User: Which surface of the target, a polyketide cyclase from Haloferacales, does this nanobody cover?

Target: MVRGNVTLETDPGRIKALPDVAEQILRVYWWLRKTVFTHEKSENPYLVVEMTKGEAQEFFGGRHFEPGWEMSYSFRGEILNLRRVEWAHVPEYPDLPWWQVHIRGYRHDDPPGLELTAHFEAEPAEHPKEHLDHLGIDVPRGNAVMQRILDEAGIAYTTSPDWPDEPPVVPDETSWASDAEEDTDTGADTDPGGAEGVDVEVE

Starting nanobody: QLQLVESGGGLVQAGGSLRLSCTASGSSSAMGWFRQGPGKEREFVAVITSALGVYYYVDSVKGRFTISRDNAKNTLYLQMNSLKSEDTAVYYCAADDPDDPSRAIYWGKGTRVTVSS

Backbone model:
Amino acid sequence: MVRGNVTLETDPGRIKALPDVAEQILRVYWWLRKTVFTHEKSENPYLVVEMTKGEAQEFFGGRHFEPGWEMSYSFRGEILNLRRVEWAHVPEYPDLPWWQVHIRGYRHDDPPGLELTAHFEAEPAEHPKEHLDHLGIDVPRGNAVMQRILDEAGIAYTTSPDWPDEPPVVPDETSWASDAEEDTDTGADTDPGGAEGVDVEVE
Amino acid sequence: QLQLVESGGGLVQAGGSLRLSCTASGSSSAMGWFRQGPGKEREFVAVITSALGVYYYVDSVKGRFTISRDNAKNTLYLQMNSLKSEDTAVYYCAADDPDDPSRAIYWGKGTRVTVSS
């Protein structure tokens, strides 16, 4: 499934002059889903960084994270949702080459910042059934990737009491980028969003 | 981050009226009101969209409350008429930011409404 990254910048007044009622009803639905029909925050281990949401988006964006799909917002108070697609070999799932690290964030008040938790999971555009079934979901691996990113950048954080004493070993950040590029250099000229789904991974 | 500031709360007698306002620091595609009464969970009141004014109310306020927007001022209103003691609560504004790719919901700090008998 292929997903395009092309964004057309157009005059907002021209485009927004033709909103449609169904789109407005859908906007009410998503607003209600995020406000009324949310779940309690997960009990996963988390870490706290002294960053604003915008700073976190920019920082992780520099590490190839992108905003998650709107439909992936599930938890009360969630204000940050980021994902990074990863090509990976997982021995228990040798037929699933596409995964993602998914970061969720919540406001933290003392000190001001973000409470972050991450997990590693099947990529939803390439492996939609496995993603929905939570096949191979790995919280310790996702948190370890996030922690390594912060450590390599010298960013301070504190961990929750249940943060594992011995987190899993995860690949070097430069190593995964090199491996992904080598795999896409097989002479196939595919859009990274294109080697995956159209109509939409999110995001 | 979108910032939301509510105002207009106060003390009012049953049967009276109040108008709440919520000013946002930028545009929002859907804004609404929640309330939290003493010792109760926060509950939905009403929501409205900016472009066409599509709205929805909880049943307990239909006919008494009117939600509206002034898009030029990024301001949401709640006109509350025929107030009852059970309307006593802290009222919160909630909004999405269409320029936020995640469309996360931002919340104000609330404004207190007390309805005396």

Expert: It covers a mostly helical patch, with adjoining loops and strands. The target's Trp31 lies against binder Ala30, Phe34, Phe44, Val47, Ala94 and Ile105, with the target's charged Arg27, Lys34, Lys53 and Glu70 also in the site. Numbering is sequential along each chain, without an antibody scheme. All structures and binding effects here are computed predictions, and none is measured.

User: What happens with binder serine 29 to aspartate plus serine 102 to lysine?

Expert: This mutant is predicted to diminish binding. Ser29 only grazes target Arg27, whereas Ser102 hydrogen-bonds to target Lys34, Lys53 and Tyr73. A lysine might repel those lysines, but the mutant has no reliable pose and neither edit is isolated.

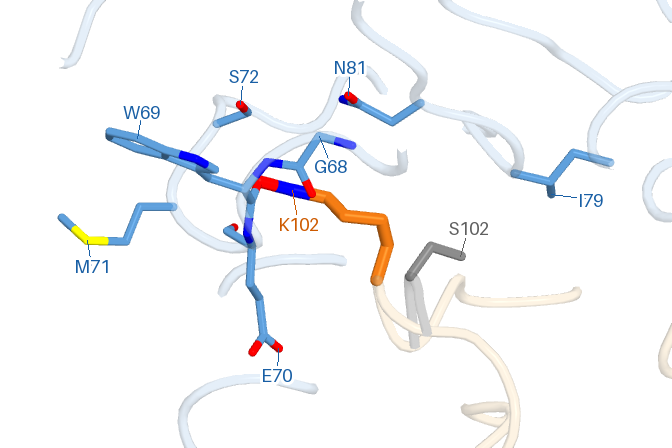
Serine 102 to lysine near target Glu70 and Ile79, with the old side chain gray, the new one orange and target residues blue. Each close-up shows one of several predicted models, with close polar atoms joined by dashes; the text follows the consensus of the predictions, so the two can differ.

User: And serine 102 to aspartate with arginine 103 to glycine?

Expert: The pair is computed to be unfavorable. Both original residues make backbone hydrogen bonds with target Lys34, and Arg103 rests against target Glu70. Glycine may loosen this loop, though the new contacts are uncertain.

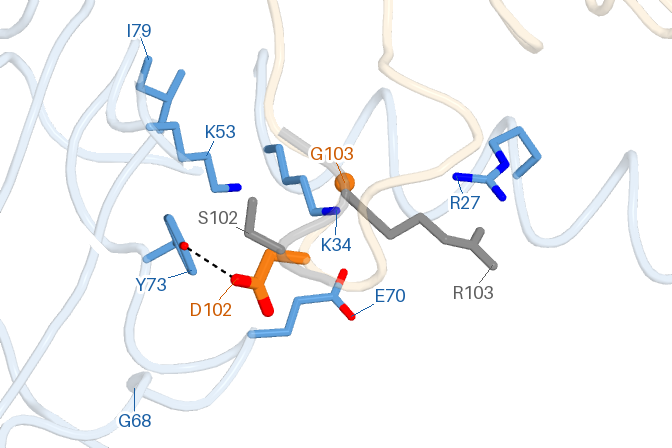
Serine 102 to aspartate and arginine 103 to glycine, near target Lys34, Lys53 and Glu70.

User: What about leucine 52 to serine?

Expert: Predicted binding is about unchanged. Leucine touches target Pro19, Asp20, Val21 and Gln24, while serine just brushes Gln24. New contacts may compensate, including a backbone hydrogen bond between binder Gly53 and target Gln24. The starting design remains the current lead.

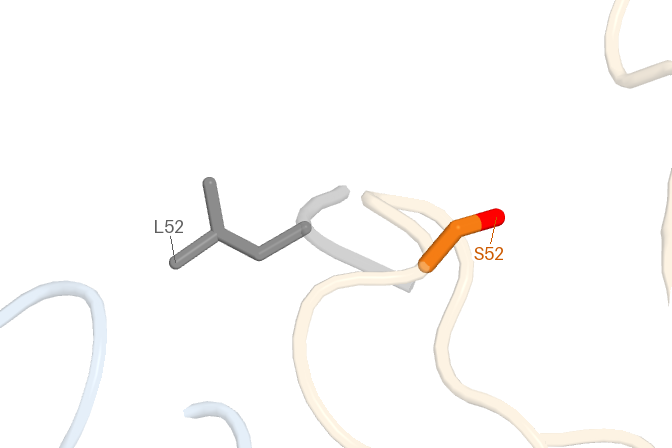
Leucine 52 to serine, with no target residue near enough to draw.

User: How does arginine 103 to aspartate fare?

Expert: The mutant is less likely to bind, by the model. Arg103 sits near the like-charged target Arg27, so reversing its charge looks attractive, yet no dependable pose emerges. Aspartate may instead repel target Glu70, which arginine lies against.

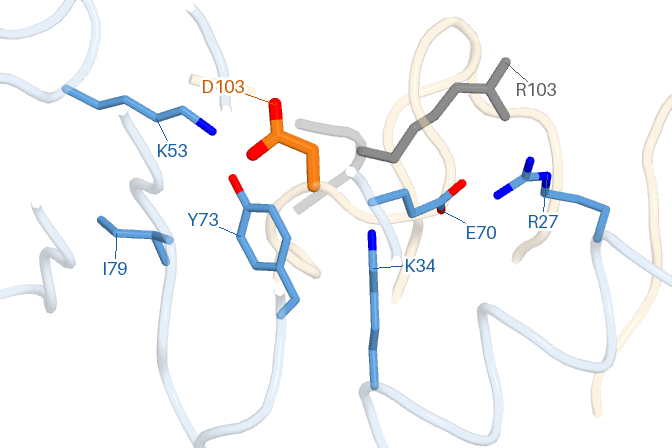
Arginine 103 to aspartate, beside target Arg27, Lys34 and Glu70.

User: And valine 47 to glutamine?

Expert: This edit is predicted to impair binding severely. Valine presses against target Trp31. The mutant cannot be placed reliably, but a longer, polar side chain probably suits that hydrophobic cluster poorly.

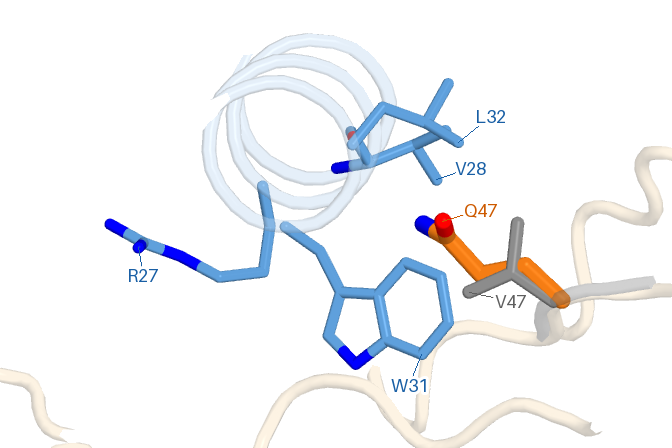
Valine 47 to glutamine, near target Val28, Trp31 and Leu32.

User: What of threonine 49 to tyrosine with aspartate 96 to phenylalanine?

Expert: Together they are computed to be unfavorable. Thr49 hydrogen-bonds to target Gln24, and Asp96 lightly touches target Arg27 and Trp31. Two large rings may crowd the helix, although there is no trustworthy pose to confirm it.

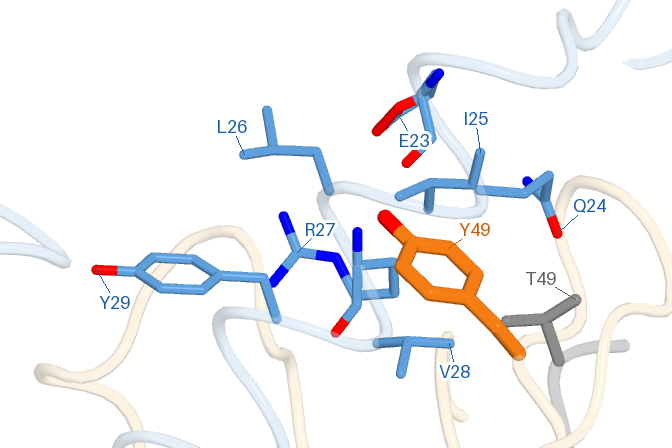
Threonine 49 to tyrosine, near target Gln24, Arg27 and Val28.

User: And alanine 30 to tryptophan with leucine 52 to tyrosine?

Expert: These edits are predicted to diminish binding. Ala30 meets target Trp31 through packing and a backbone hydrogen bond, while Leu52 lies along target Pro19 and its neighbors. Either ring could be too bulky, and their contacts are unresolved.

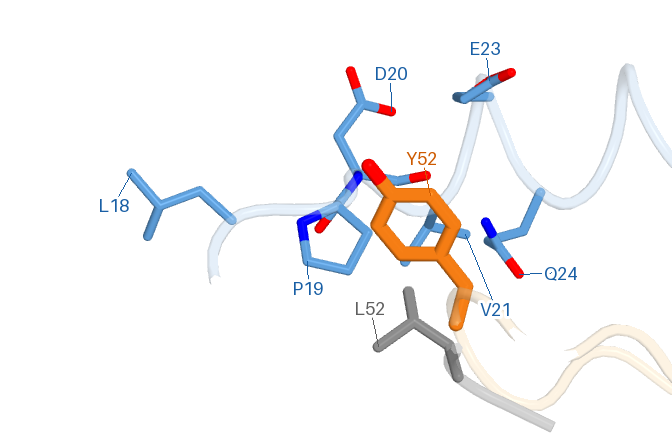
Leucine 52 to tyrosine, beside target Pro19, Asp20, Val21 and Gln24.

User: What does alanine 30 to phenylalanine do alone?

Expert: By the model, it makes the nanobody less likely to bind. Alanine's close fit against target Trp31 gives way to an uncertain pose, suggesting too little room for an aromatic ring.

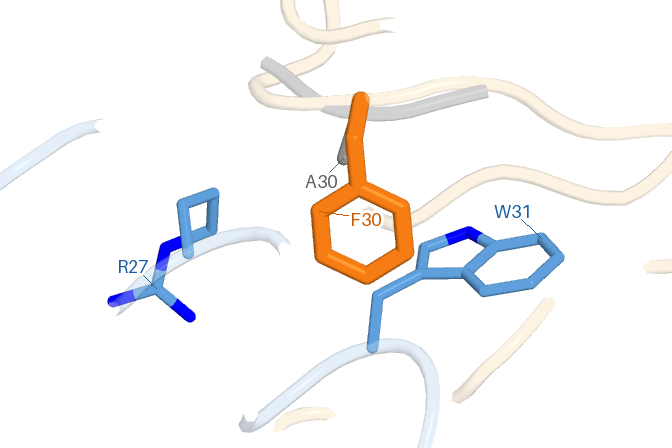
Alanine 30 to phenylalanine, beside target Arg27 and Trp31.

User: How about alanine 94 to isoleucine with tyrosine 106 to asparagine?

Expert: The combination is predicted to impair binding. Ala94 touches target Trp31, and Tyr106 hydrogen-bonds to target Lys53. Crowding or a lost bond could be responsible, but the model offers no clear arrangement.

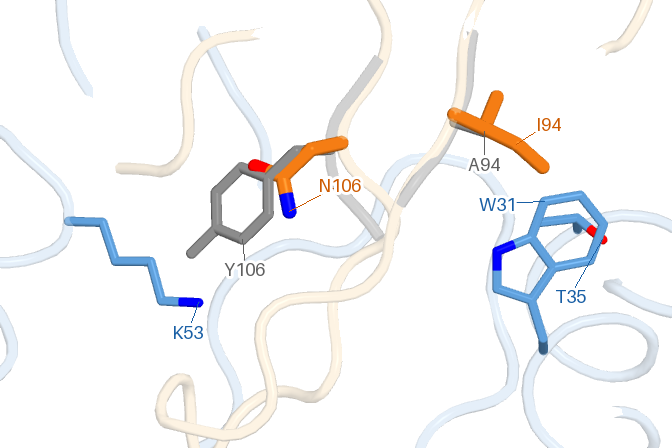
Alanine 94 to isoleucine and tyrosine 106 to asparagine, with target Trp31, Thr35 and Lys53.

User: And alanine 30 to valine with proline 98 to leucine?

Expert: This pair is predicted to boost binding, and the mutant becomes the current lead. Val30 keeps both interactions with target Trp31 and also reaches target Arg27, although binder Ala51 and Leu52 lose touch with target Pro19. Neither residue at 98 makes a consistent target contact. Valine plausibly fills a small space, but leucine could contribute by reshaping its loop.

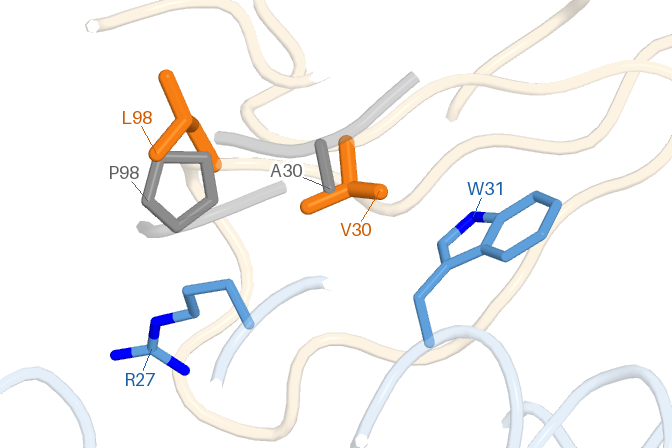
Alanine 30 to valine and proline 98 to leucine, with target Arg27 and Trp31.

User: On that lead, what about serine 102 to lysine with tyrosine 106 to isoleucine?

Expert: The mutant is far less likely to bind, by the model. In the current lead, Ser102 hydrogen-bonds to target Lys53 and Tyr73, and Tyr106 rests on target Ile79. Without a credible pose, charge repulsion and lost packing are only possibilities.

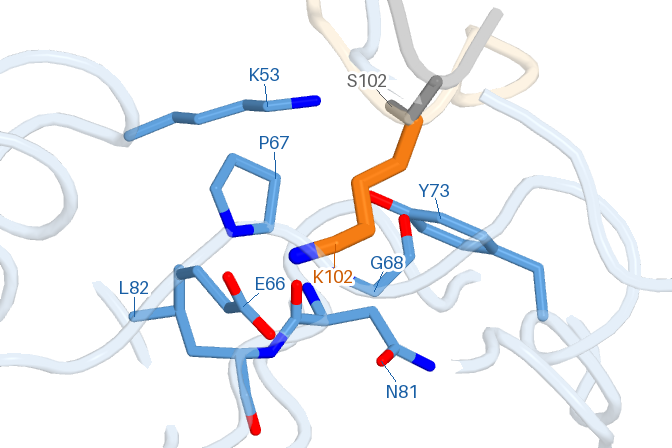
Serine 102 to lysine, near target Lys53 and Tyr73.

User: And alanine 94 to isoleucine by itself?

Expert: It is computed to be strongly unfavorable. Alanine's methyl group already meets target Trp31, so isoleucine probably overfills the space, though its placement is unresolved.

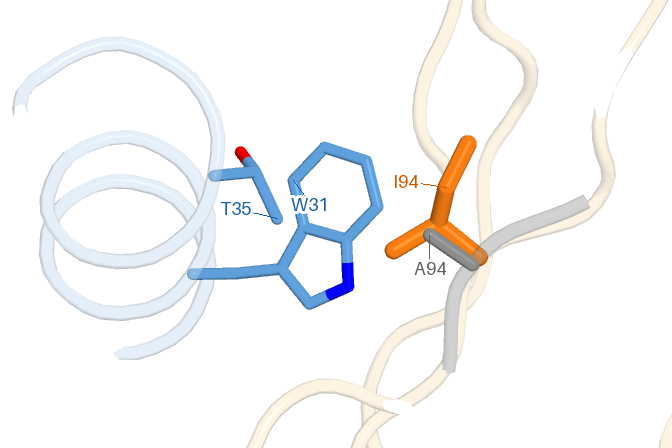
Alanine 94 to isoleucine, beside target Trp31 and Thr35.

User: What follows from arginine 103 to serine with alanine 104 to proline?

Expert: They are predicted to diminish binding sharply. Arg103 contacts target Lys34 and Glu70, and Ala104 touches target Ile79. The mutant finds no convincing pose, perhaps because serine gives up packing or proline distorts the loop.

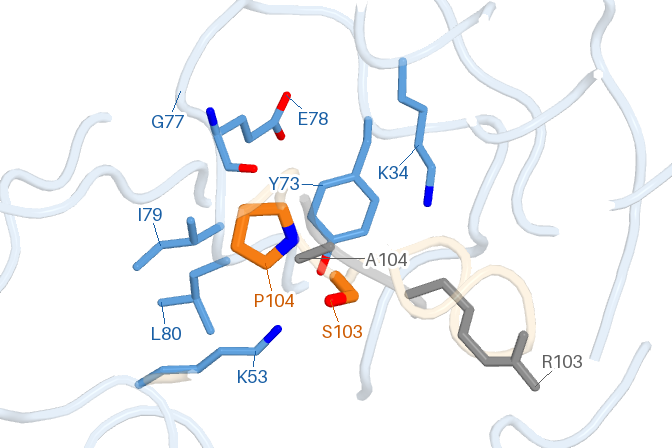
Arginine 103 to serine and alanine 104 to proline, near target Lys34, Tyr73 and Ile79.

User: And valine 30 to tyrosine with tyrosine 106 to tryptophan?

Expert: This pair is predicted to impair binding greatly. Val30 fits against target Arg27 and Trp31, and Tyr106 against target Ile79. The new contacts are unknown. The result matches the other rings at position 30, though Trp106 may share the blame.

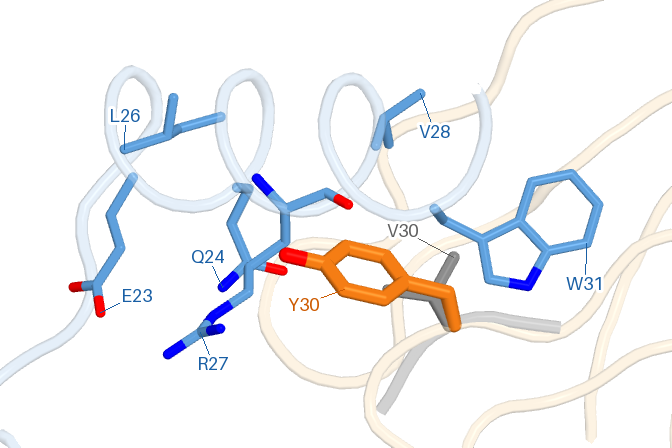
Valine 30 to tyrosine, near target Arg27, Val28 and Trp31.

User: How about tyrosine 55 to threonine with arginine 103 to histidine?

Expert: The mutant is more likely to bind, by the model, and becomes the current lead. His103 keeps the backbone bond with target Lys34, nestles against target Arg27, Trp30 and Glu70, and hydrogen-bonds to that glutamate. A largely neutral ring probably eases repulsion from the target's arginine. Position 55 has no stable contact before or after, but the pose shifts, so histidine cannot take sole credit.

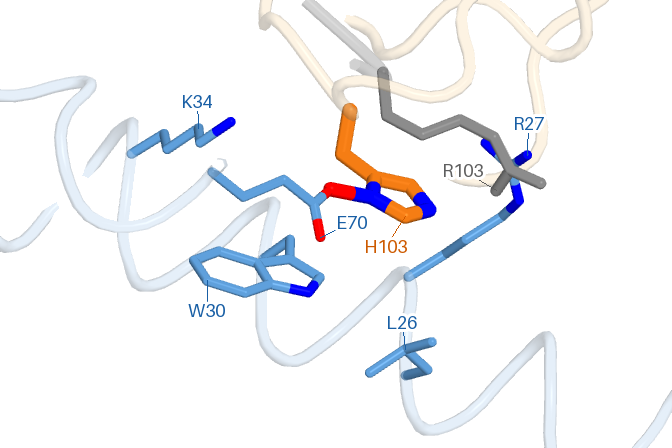
Arginine 103 to histidine, among target Arg27, Trp30, Lys34 and Glu70.

User: What about histidine 103 to aspartate?

Expert: The edit is computed to be unfavorable. Aspartate retains the backbone bond with target Lys34 but loses the contacts with target Arg27, Trp30 and Glu70, suggesting that histidine's side chain matters.

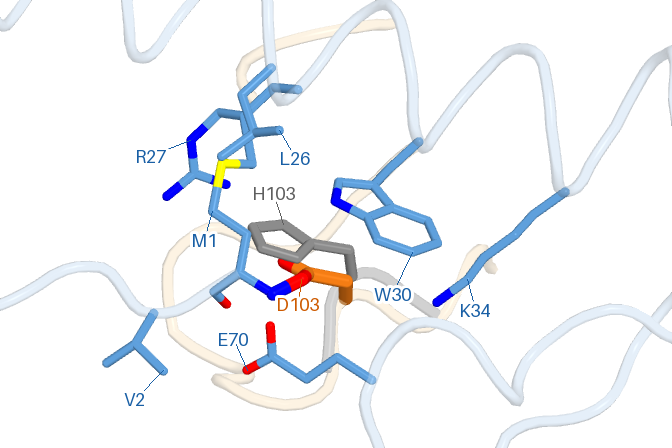
Histidine 103 to aspartate, among target Arg27, Trp30, Lys34 and Glu70.

User: And serine 102 to aspartate alone?

Expert: It is predicted to improve binding and is carried forward. Asp102 keeps the backbone bond with target Lys34, replaces the hydrogen bond to target Lys53 with a salt bridge, and trades contact with target Tyr73 for a hydrogen bond to target Gln57. Complementary charge is the likely reason. Its earlier setback may therefore reflect the accompanying Gly103, though the backgrounds differ.

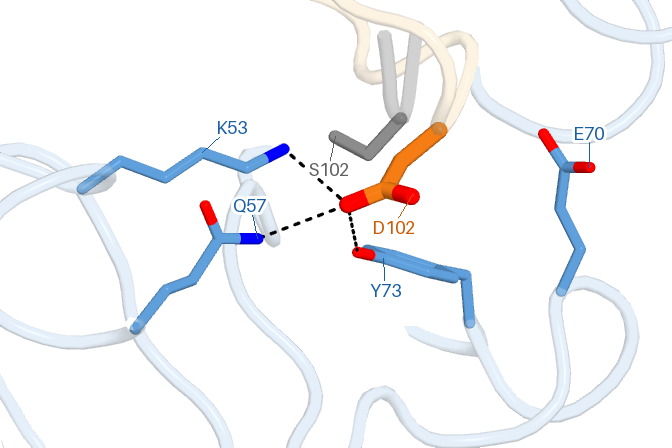
Serine 102 to aspartate, near target Lys53, Gln57 and Tyr73.

User: Which design ranks highest, and what does this target want from a binder?

Expert: The best carries Val30, Thr55, Leu98, Asp102 and His103. By the model, it is far more likely to bind than the start, with moderate confidence in its interface.

Its sequence is: QLQLVESGGGLVQAGGSLRLSCTASGSSSVMGWFRQGPGKEREFVAVITSALGVTYYVDSVKGRFTISRDNAKNTLYLQMNSLKSEDTAVYYCAADDLDDPDHAIYWGKGTRVTVSS

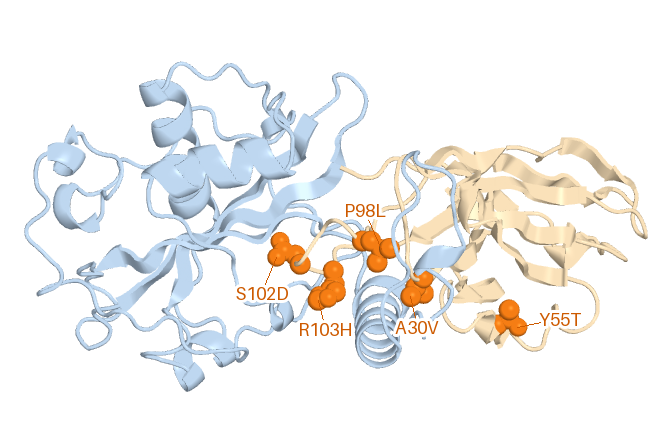
The whole final complex, with the target pale blue, the binder pale orange and side chains that differ from the start as orange spheres.

The predictions favor a snug hydrophobic cradle for target Trp31, formed by binder Val30, Phe34, Phe44, Val47, Ala94 and Ile105. Position 30 suits a modest aliphatic side chain, 47 a nonpolar one and 94 a small one, while 52 tolerates serine in place of leucine.

They also favor a binder loop that keeps its backbone bonds with target Lys34, with an acid at 102 facing target Lys53 and histidine at 103 reaching target Trp30 and Glu70. They argue against aromatic rings at 30, glutamine at 47, isoleucine at 94 and aspartate at 103. Lysine at 102 and replacements for binder Tyr106 also look unfavorable, though that evidence comes only from paired edits.